Scientist: The target is the ribonuclease P protein component from Enterococcaceae.
Target sequence: MKKAYRIKKEKEFQQIIENKQSFANRNFIVYVYESPENTHFRVGLSVGKKVGNAVTRNYVKRLIRTSLYDMKGMIQPNYNIVLIARPQVINLSLEEVKKNIVHVFKLANLMK
Starting nanobody, numbered straight along the chain: EVQLVESGGGLVQAGGSLRLSCVASGIDGDFYFAAWYRQPPGNERDWVATILDERTFYADSVKGRFTVSRDNAKNTLYLQMNSLEPEDTATYYCWDELERIWGQGTLVTVSS

Co-folded model of the target and the binder:
Amino acid sequence: MKKAYRIKKEKEFQQIIENKQSFANRNFIVYVYESPENTHFRVGLSVGKKVGNAVTRNYVKRLIRTSLYDMKGMIQPNYNIVLIARPQVINLSLEEVKKNIVHVFKLANLMK
Amino acid sequence: EVQLVESGGGLVQAGGSLRLSCVASGIDGDFYFAAWYRQPPGNERDWVATILDERTFYADSVKGRFTVSRDNAKNTLYLQMNSLEPEDTATYYCWDELERIWGQGTLVTVSS
Repeated sequence: MKKAYRIKKEKEFQQIIENKQSFANRNFIVYVYESPENTHFRVGLSVGKKVGNAVTRNYVKRLIRTSLYDMKGMIQPNYNIVLIARPQVINLSLEEVKKNIVHVFKLANLMK
Repeated sequence: EVQLVESGGGLVQAGGSLRLSCVASGIDGDFYFAAWYRQPPGNERDWVATILDERTFYADSVKGRFTVSRDNAKNTLYLQMNSLEPEDTATYYCWDELERIWGQGTLVTVSS
């Protein structure tokens, strides 16, 4: 599951950011790029050093990936996404991470 | 409170170069995710360049001529502008995407 859903090519990452279509809440920023050929959404994660050391950043990435896995069937398939964690995310439980991802995805019209 | 202060603008002849700086002060300013925008006289603010972690992104109009970079030790974001054209005349603004704040701007005038 994880590999097929990941943004693999640097060109794709570049396309998403350069599209400049972004939405934010207190904990996340999401960039979106419509990709009509997709059979499921694809996502790249970005977690900066302000969140913490490498162990902490990997922990935060794991929480985000768990959340996305739990909601994968509820996410519009025709998008490539970059999801950026803001530093405040370290203070959140798994349930709060899920809630905040759903919230920012609703702002971005990414929820079915 | 984080504040962004741009400098380095001025008058330059076409074909010349300038280096803009944006210094962050306050709680945090590591420029993990930041951008340069410009507002030509009488026009809307246009995207110029973005830095996200180790990645850089450029508007087509400036590719190959402009370079965005940062120096975390100095809390400074840079825009190196080479081969300047009269169409590059604008007020240049730095934008911190994570903090979602603008600098005050620095004027660049390129004469023919």

Colleague: Everything here, the structures as well as each shift in binding, is a computed prediction and not a measurement.

Scientist: How is binding affected by G29S/R100Q? G29, in CDR1, has no steady contact with the target, while R100, in CDR3, packs against the target's A24.

Colleague: Positively, according to the prediction. S29 now lightly touches the target's K50, and Q100 leaves A24 to graze the target's R86. Elsewhere, the binder's Y32 gains an H-bond to the backbone of V47. One plausible reason is that glutamine removes a positive charge that would sit poorly near R86, but the mutations come together, so neither earns the credit alone. Both carry forward into the parent sequence.

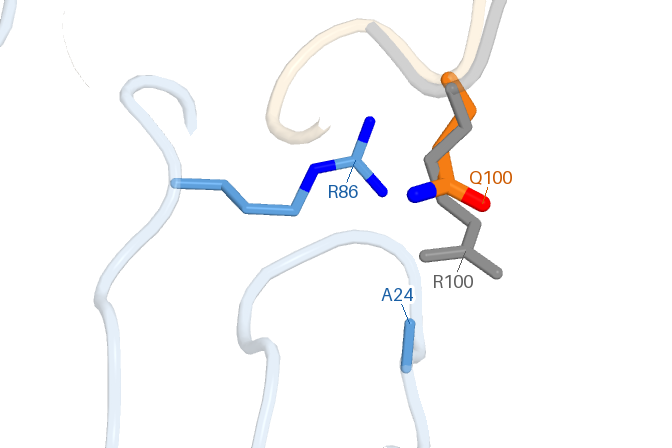
Close-up of R100Q, with the old side chain in gray, the new one in orange and the target's A24 and R86 in blue. Throughout, dashed lines are the polar contacts of just the one model drawn; some don't hold up in repeat predictions, and the text doesn't count them.

Scientist: Explain what E97Q does to the binding of the binder. E97 is in CDR3 and H-bonds to the target's Y31.

Colleague: It is predicted to impair binding severely. The model can't settle on a reliable placement for Q97, so there are no new contacts to compare. Glutamine is about the same size as glutamate but uncharged, so the lost negative charge is the likeliest cause. The parent sequence keeps E97.

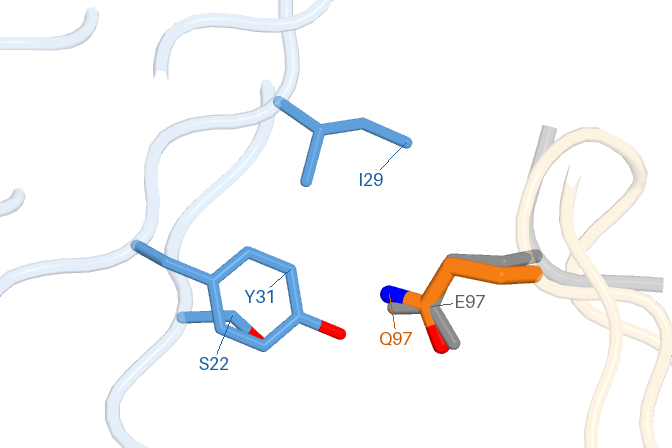
Close-up of E97Q beside the target's S22, I29 and Y31.

Scientist: Predict the consequence of S29W/F57N for target engagement. S29 only grazes K50. F57, in CDR2, packs against the target's Q14, I17 and E18.

Colleague: Probably much weaker engagement. Neither new residue gets a dependable position in the model. Tryptophan is far bulkier than serine, and asparagine gives up an aromatic ring, so either could be responsible; this round can't separate them. The parent sequence stays as it was.

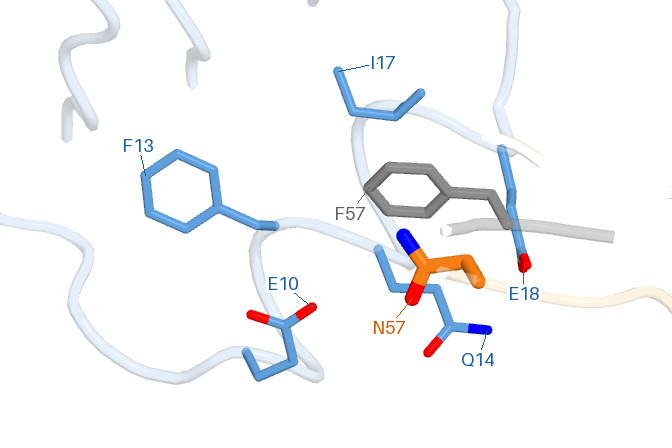
Close-up of F57N beside the target's E10, F13, Q14, I17 and E18.

Scientist: I'm deciding whether to order the Y32D/L98V variant of this binder. Does it bind the target better or worse than the parent sequence? Y32, in CDR1, H-bonds to S46 and to the backbone of V47, and packs on V47 and G48. L98, in CDR3, makes a backbone H-bond to R86.

Colleague: Worse; predicted binding drops sharply. The modelled interface is too uncertain to read contacts from. Aspartate replaces a large aromatic ring with a small charged group, which may be the greater disturbance, but valine's share is unknown. Neither mutation is kept.

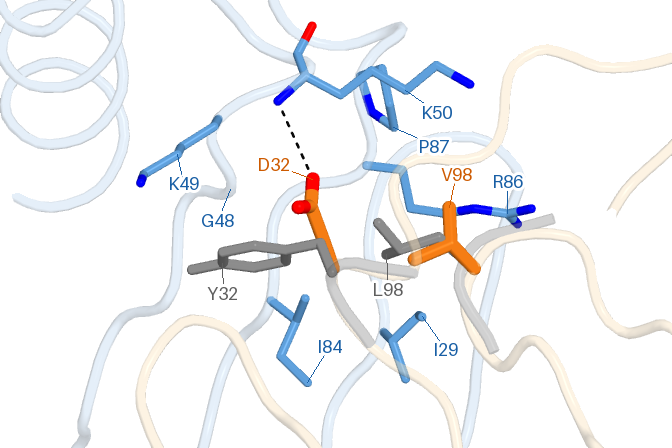
Close-up of Y32D/L98V beside the target's I29, G48, K49, K50, I84, R86 and P87.

Scientist: Is the L98M variant worse at binding the target than the parent sequence? L98 offers that backbone H-bond to R86 and no notable side-chain packing.

Colleague: No, it is predicted to be better, and by a large margin. M98 keeps the backbone H-bond and adds side-chain packing on I84 and R86. Y32 now also packs on the target's K49, and the binder's E54 forms a salt bridge with K49. Methionine's longer, flexible, greasy side chain probably reaches a surface that leucine leaves uncovered. M98 joins the parent sequence.

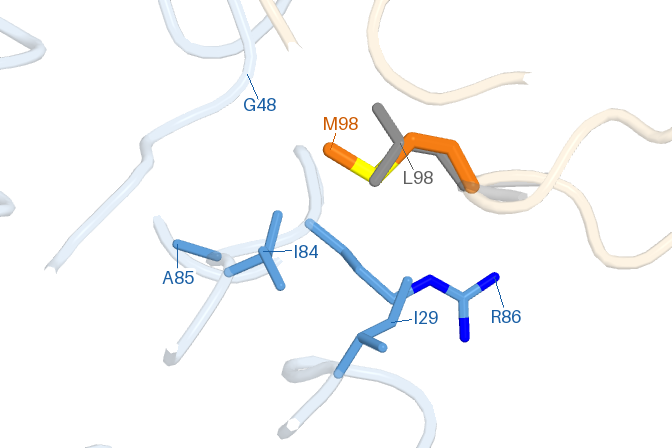
Close-up of L98M beside the target's I29, G48, I84, A85 and R86.

Scientist: Quick sanity check on E97Q, now in the parent sequence with M98: gain, loss, or wash? E97 H-bonds to Y31 and packs on it.

Colleague: Loss, and a large one by prediction. This time Q97 is placed clearly, and it still H-bonds to Y31 and packs on it. The listed contacts therefore don't explain the drop. What does change is the charge, so the inference is that this spot favors a negative one. E97 stays.

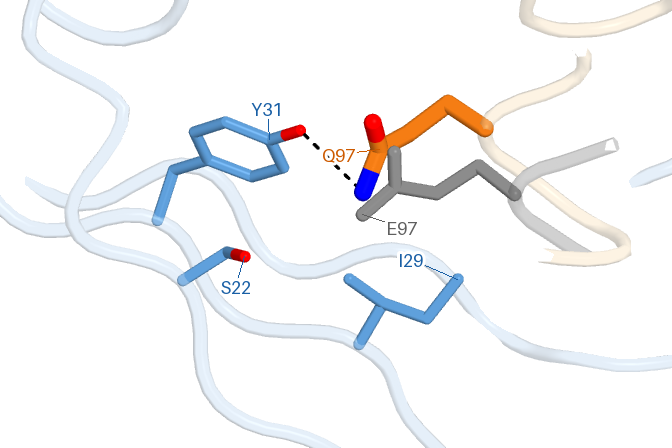
Close-up of E97Q, in the sequence carrying M98, beside the target's S22, I29 and Y31.

Scientist: How is binding affected by Y32F? Y32 H-bonds to S46 and to the backbone of V47, and packs on V47, G48 and K49.

Colleague: Negatively, the model says, though less drastically than with E97Q. F32 still packs on V47, G48 and K49, but the H-bonds are gone. Phenylalanine is tyrosine without its hydroxyl, so that polar group is probably what is missed. The parent sequence keeps Y32.

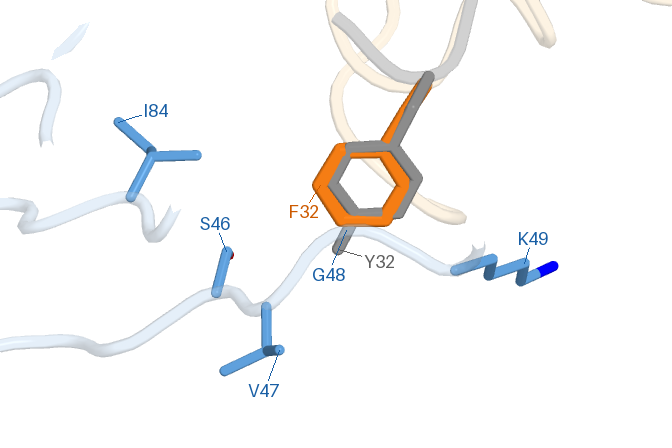
Close-up of Y32F beside the target's S46, V47, G48, K49 and I84.

Scientist: Explain what D30G does to the binding of the binder. D30 is in CDR1 and packs against the target's K50.

Colleague: It is expected to impair binding badly. G30 makes no steady contact with the target, and its neighbors suffer too: Y32 no longer packs on K49, nor F33 on I29. Glycine has neither a side chain nor a charge to offer a lysine, which probably accounts for much of the loss. D30 remains.

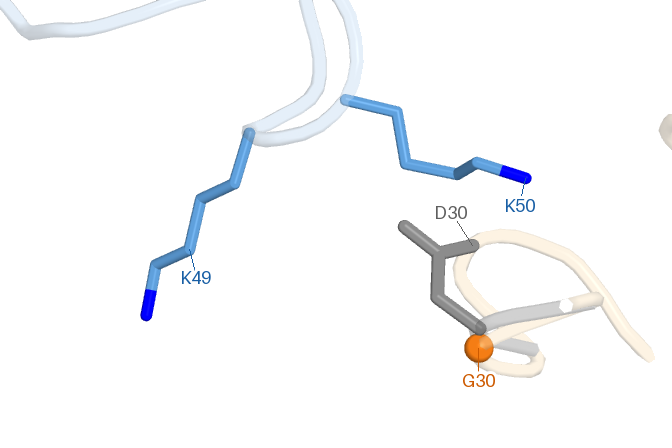
Close-up of D30G beside the target's K49 and K50.

Scientist: Predict the consequence of F33A/E97Q for target engagement. F33, in CDR1, packs on I29, Y31 and I84. E97 H-bonds to Y31 and packs on it.

Colleague: Probably far weaker engagement. A33 has no steady contact with the target. Q97 H-bonds to S22 and Y31 and packs on I29 and Y31, and the binder's T50 picks up packing on I17. E97Q is already predicted to be very damaging by itself, so this round can't say how much the lost phenylalanine ring adds. Both mutations are dropped.

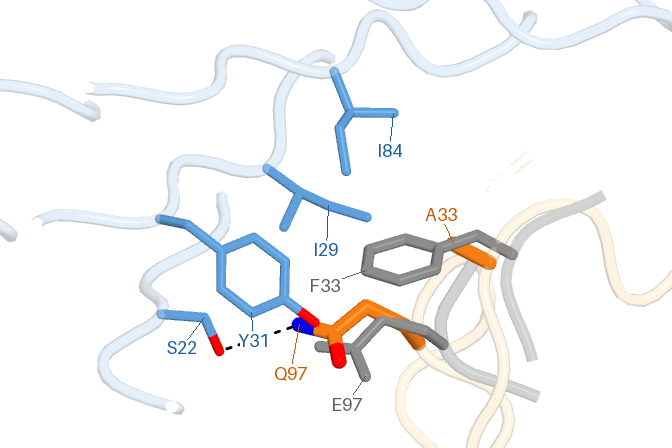
Close-up of F33A/E97Q beside the target's S22, I29, Y31 and I84.

Scientist: I'm deciding whether to order the Y32M variant. Does it bind better or worse than the parent sequence? Y32 has its H-bonds to S46 and the V47 backbone, plus packing on V47, G48 and K49.

Colleague: Worse; predicted binding falls a long way. M32 packs on S46, V47, G48 and I84 but makes no H-bonds. Around it, D30 gains an H-bond to the backbone of K50, F33 swaps I29 for I17, and L52 reaches S46, while W47 loses K20 and F57 loses I17. Methionine is greasy but has neither a ring nor a hydroxyl, which probably matters here. Y32 stays.

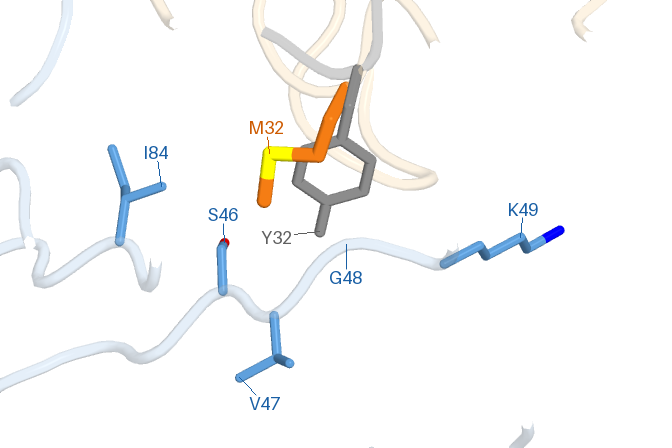
Close-up of Y32M beside the target's S46, V47, G48, K49 and I84.

Scientist: Is the F33K/L52I variant worse at binding the target than the parent sequence? F33 packs on I29, Y31 and I84, and L52, in CDR2, packs on I17.

Colleague: Yes, much worse by prediction, with no trustworthy placement for either new residue. Putting a charged lysine where an aromatic ring meets greasy residues is the likelier problem, since isoleucine and leucine are so similar. That is only an inference, as the mutations aren't tested apart. Neither is kept.

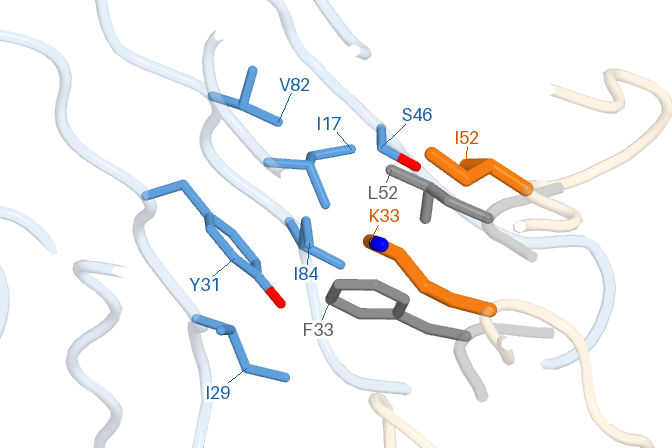
Close-up of F33K/L52I beside the target's I17, I29, Y31, S46, V82 and I84.

Scientist: Quick sanity check on D30S/R55E: gain, loss, or wash? D30 packs on K50. R55, in CDR2, packs on E10 and F13 and forms a salt bridge with E10.

Colleague: Loss, again predicted to be large, and the model leaves both new residues without a clear position. Serine gives up the negative charge near K50, and glutamate would put like charge near E10. Either could hurt, and the round doesn't divide the blame. D30 and R55 stay.

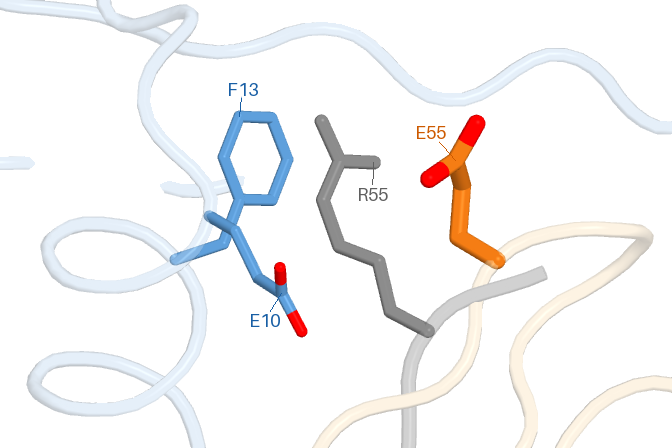
Close-up of R55E beside the target's E10 and F13.

Scientist: How is binding affected by F33L/E99D? F33 packs on I29, Y31 and I84. E99, in CDR3, just brushes R86.

Colleague: Positively, in the prediction. L33 packs only on I29, and D99 brushes R86 much as E99 does. Elsewhere, T50 packs on I17, the binder's K63 forms a salt bridge with E18, and E97 adds an H-bond to S22. Perhaps the smaller leucine lets the neighbors settle closer, but the credit belongs to the pair. Both mutations enter the parent sequence.

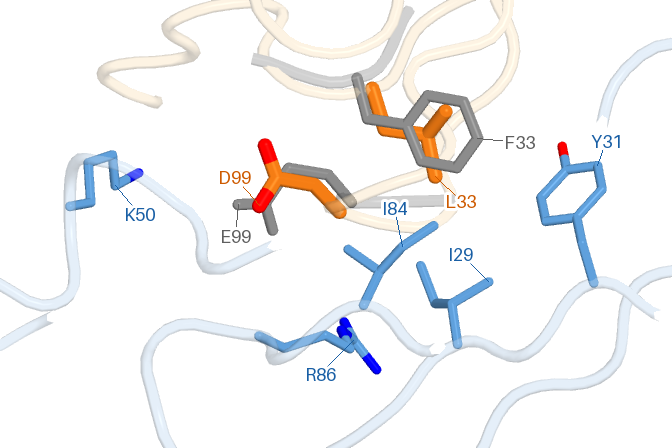
Close-up of F33L/E99D beside the target's I29, Y31, K50, I84 and R86.

Scientist: Explain what D53E does to the binding of the binder. D53, in CDR2, forms a salt bridge with K49.

Colleague: It is predicted to leave binding essentially unchanged. E53 loses that salt bridge and only skims S46, and L52 stops packing on I17. With those losses, the contacts alone don't explain why binding holds up. The charge is the same, and E54 may still satisfy K49. The parent sequence keeps D53.

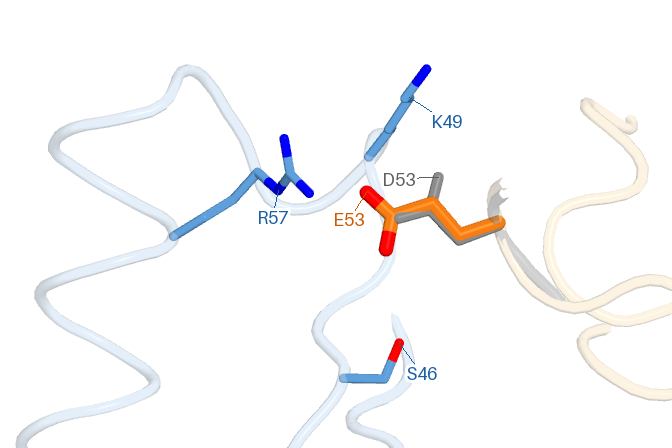
Close-up of D53E beside the target's S46, K49 and R57.

Scientist: Predict the consequence of F57N, this time by itself, for target engagement. F57 packs on Q14, I17 and E18.

Colleague: Probably weaker engagement, by a plain but not dramatic margin. N57 gains an H-bond to the backbone of Q14 and still packs on Q14 and I17, but it loses E18. The new H-bond apparently doesn't make up for the aromatic bulk. F57 stays.

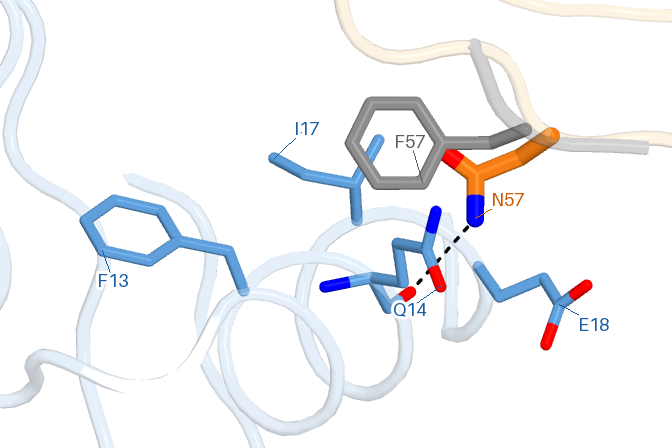
Close-up of F57N beside the target's F13, Q14, I17 and E18.

Scientist: I'm deciding whether to order the Y32L variant. Does it bind better or worse than the parent sequence? Y32 still has its H-bonds to S46 and the V47 backbone, and its packing on V47, G48 and K49.

Colleague: Worse; predicted binding drops heavily, and L32 has no reliable position. Leucine is greasy but lacks both the ring and the hydroxyl, the same shortfall as methionine. Y32 stays.

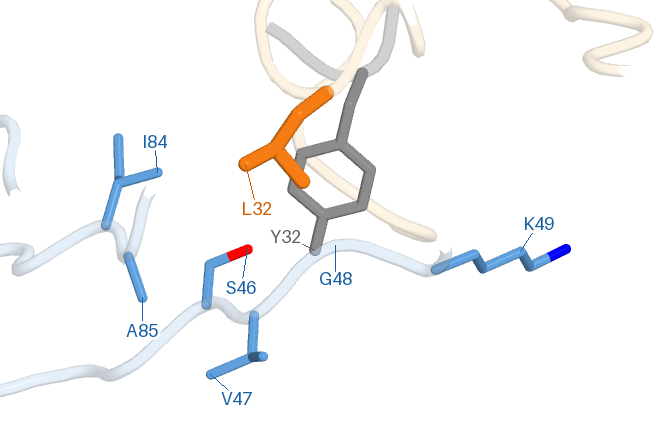
Close-up of Y32L beside the target's S46, V47, G48, K49, I84 and A85.

Scientist: Which design is the overall best, then?

Colleague: The one carrying G29S, R100Q, L98M, F33L and E99D. It is predicted to bind far better than the start, though whether it really binds is unknown.
Final sequence: EVQLVESGGGLVQAGGSLRLSCVASGIDSDFYLAAWYRQPPGNERDWVATILDERTFYADSVKGRFTVSRDNAKNTLYLQMNSLEPEDTATYYCWDEMDQIWGQGTLVTVSS

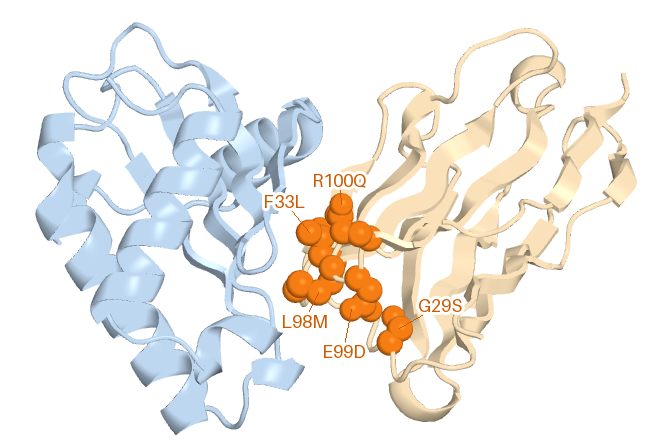
The whole final complex, with the target in pale blue, the binder in pale orange and the side chains that differ from the start as orange spheres.

Scientist: What does this target want from a binder?

Colleague: The predictions favor negative charge facing its basic residues. Position 97 wants glutamate: glutamine loses heavily each time, even when its contacts survive. Position 30 wants aspartate near K50; glycine alone fails badly, and serine fails in company with R55E. At 53, aspartate and glutamate look interchangeable.

Position 32 wants tyrosine, both ring and hydroxyl. Phenylalanine costs something, and methionine and leucine cost much more. Aspartate also fares badly, though alongside L98V.

The greasy contacts are choosier about shape. Methionine at 98 is the clearest single gain, covering I84 and R86. Position 57 favors phenylalanine against I17 and its neighbors. Leucine suits 33, at least together with E99D; alanine and lysine there appear only in losing pairs, so their own cost is unsettled.

On the other side of the site, R55 pairs with E10, and reversing its charge looks unwise, though that was tried only with D30S. As for what to avoid, the predictions argue against giving up negative charge near the lysines, and against trading Y32 or F57 for side chains without a ring.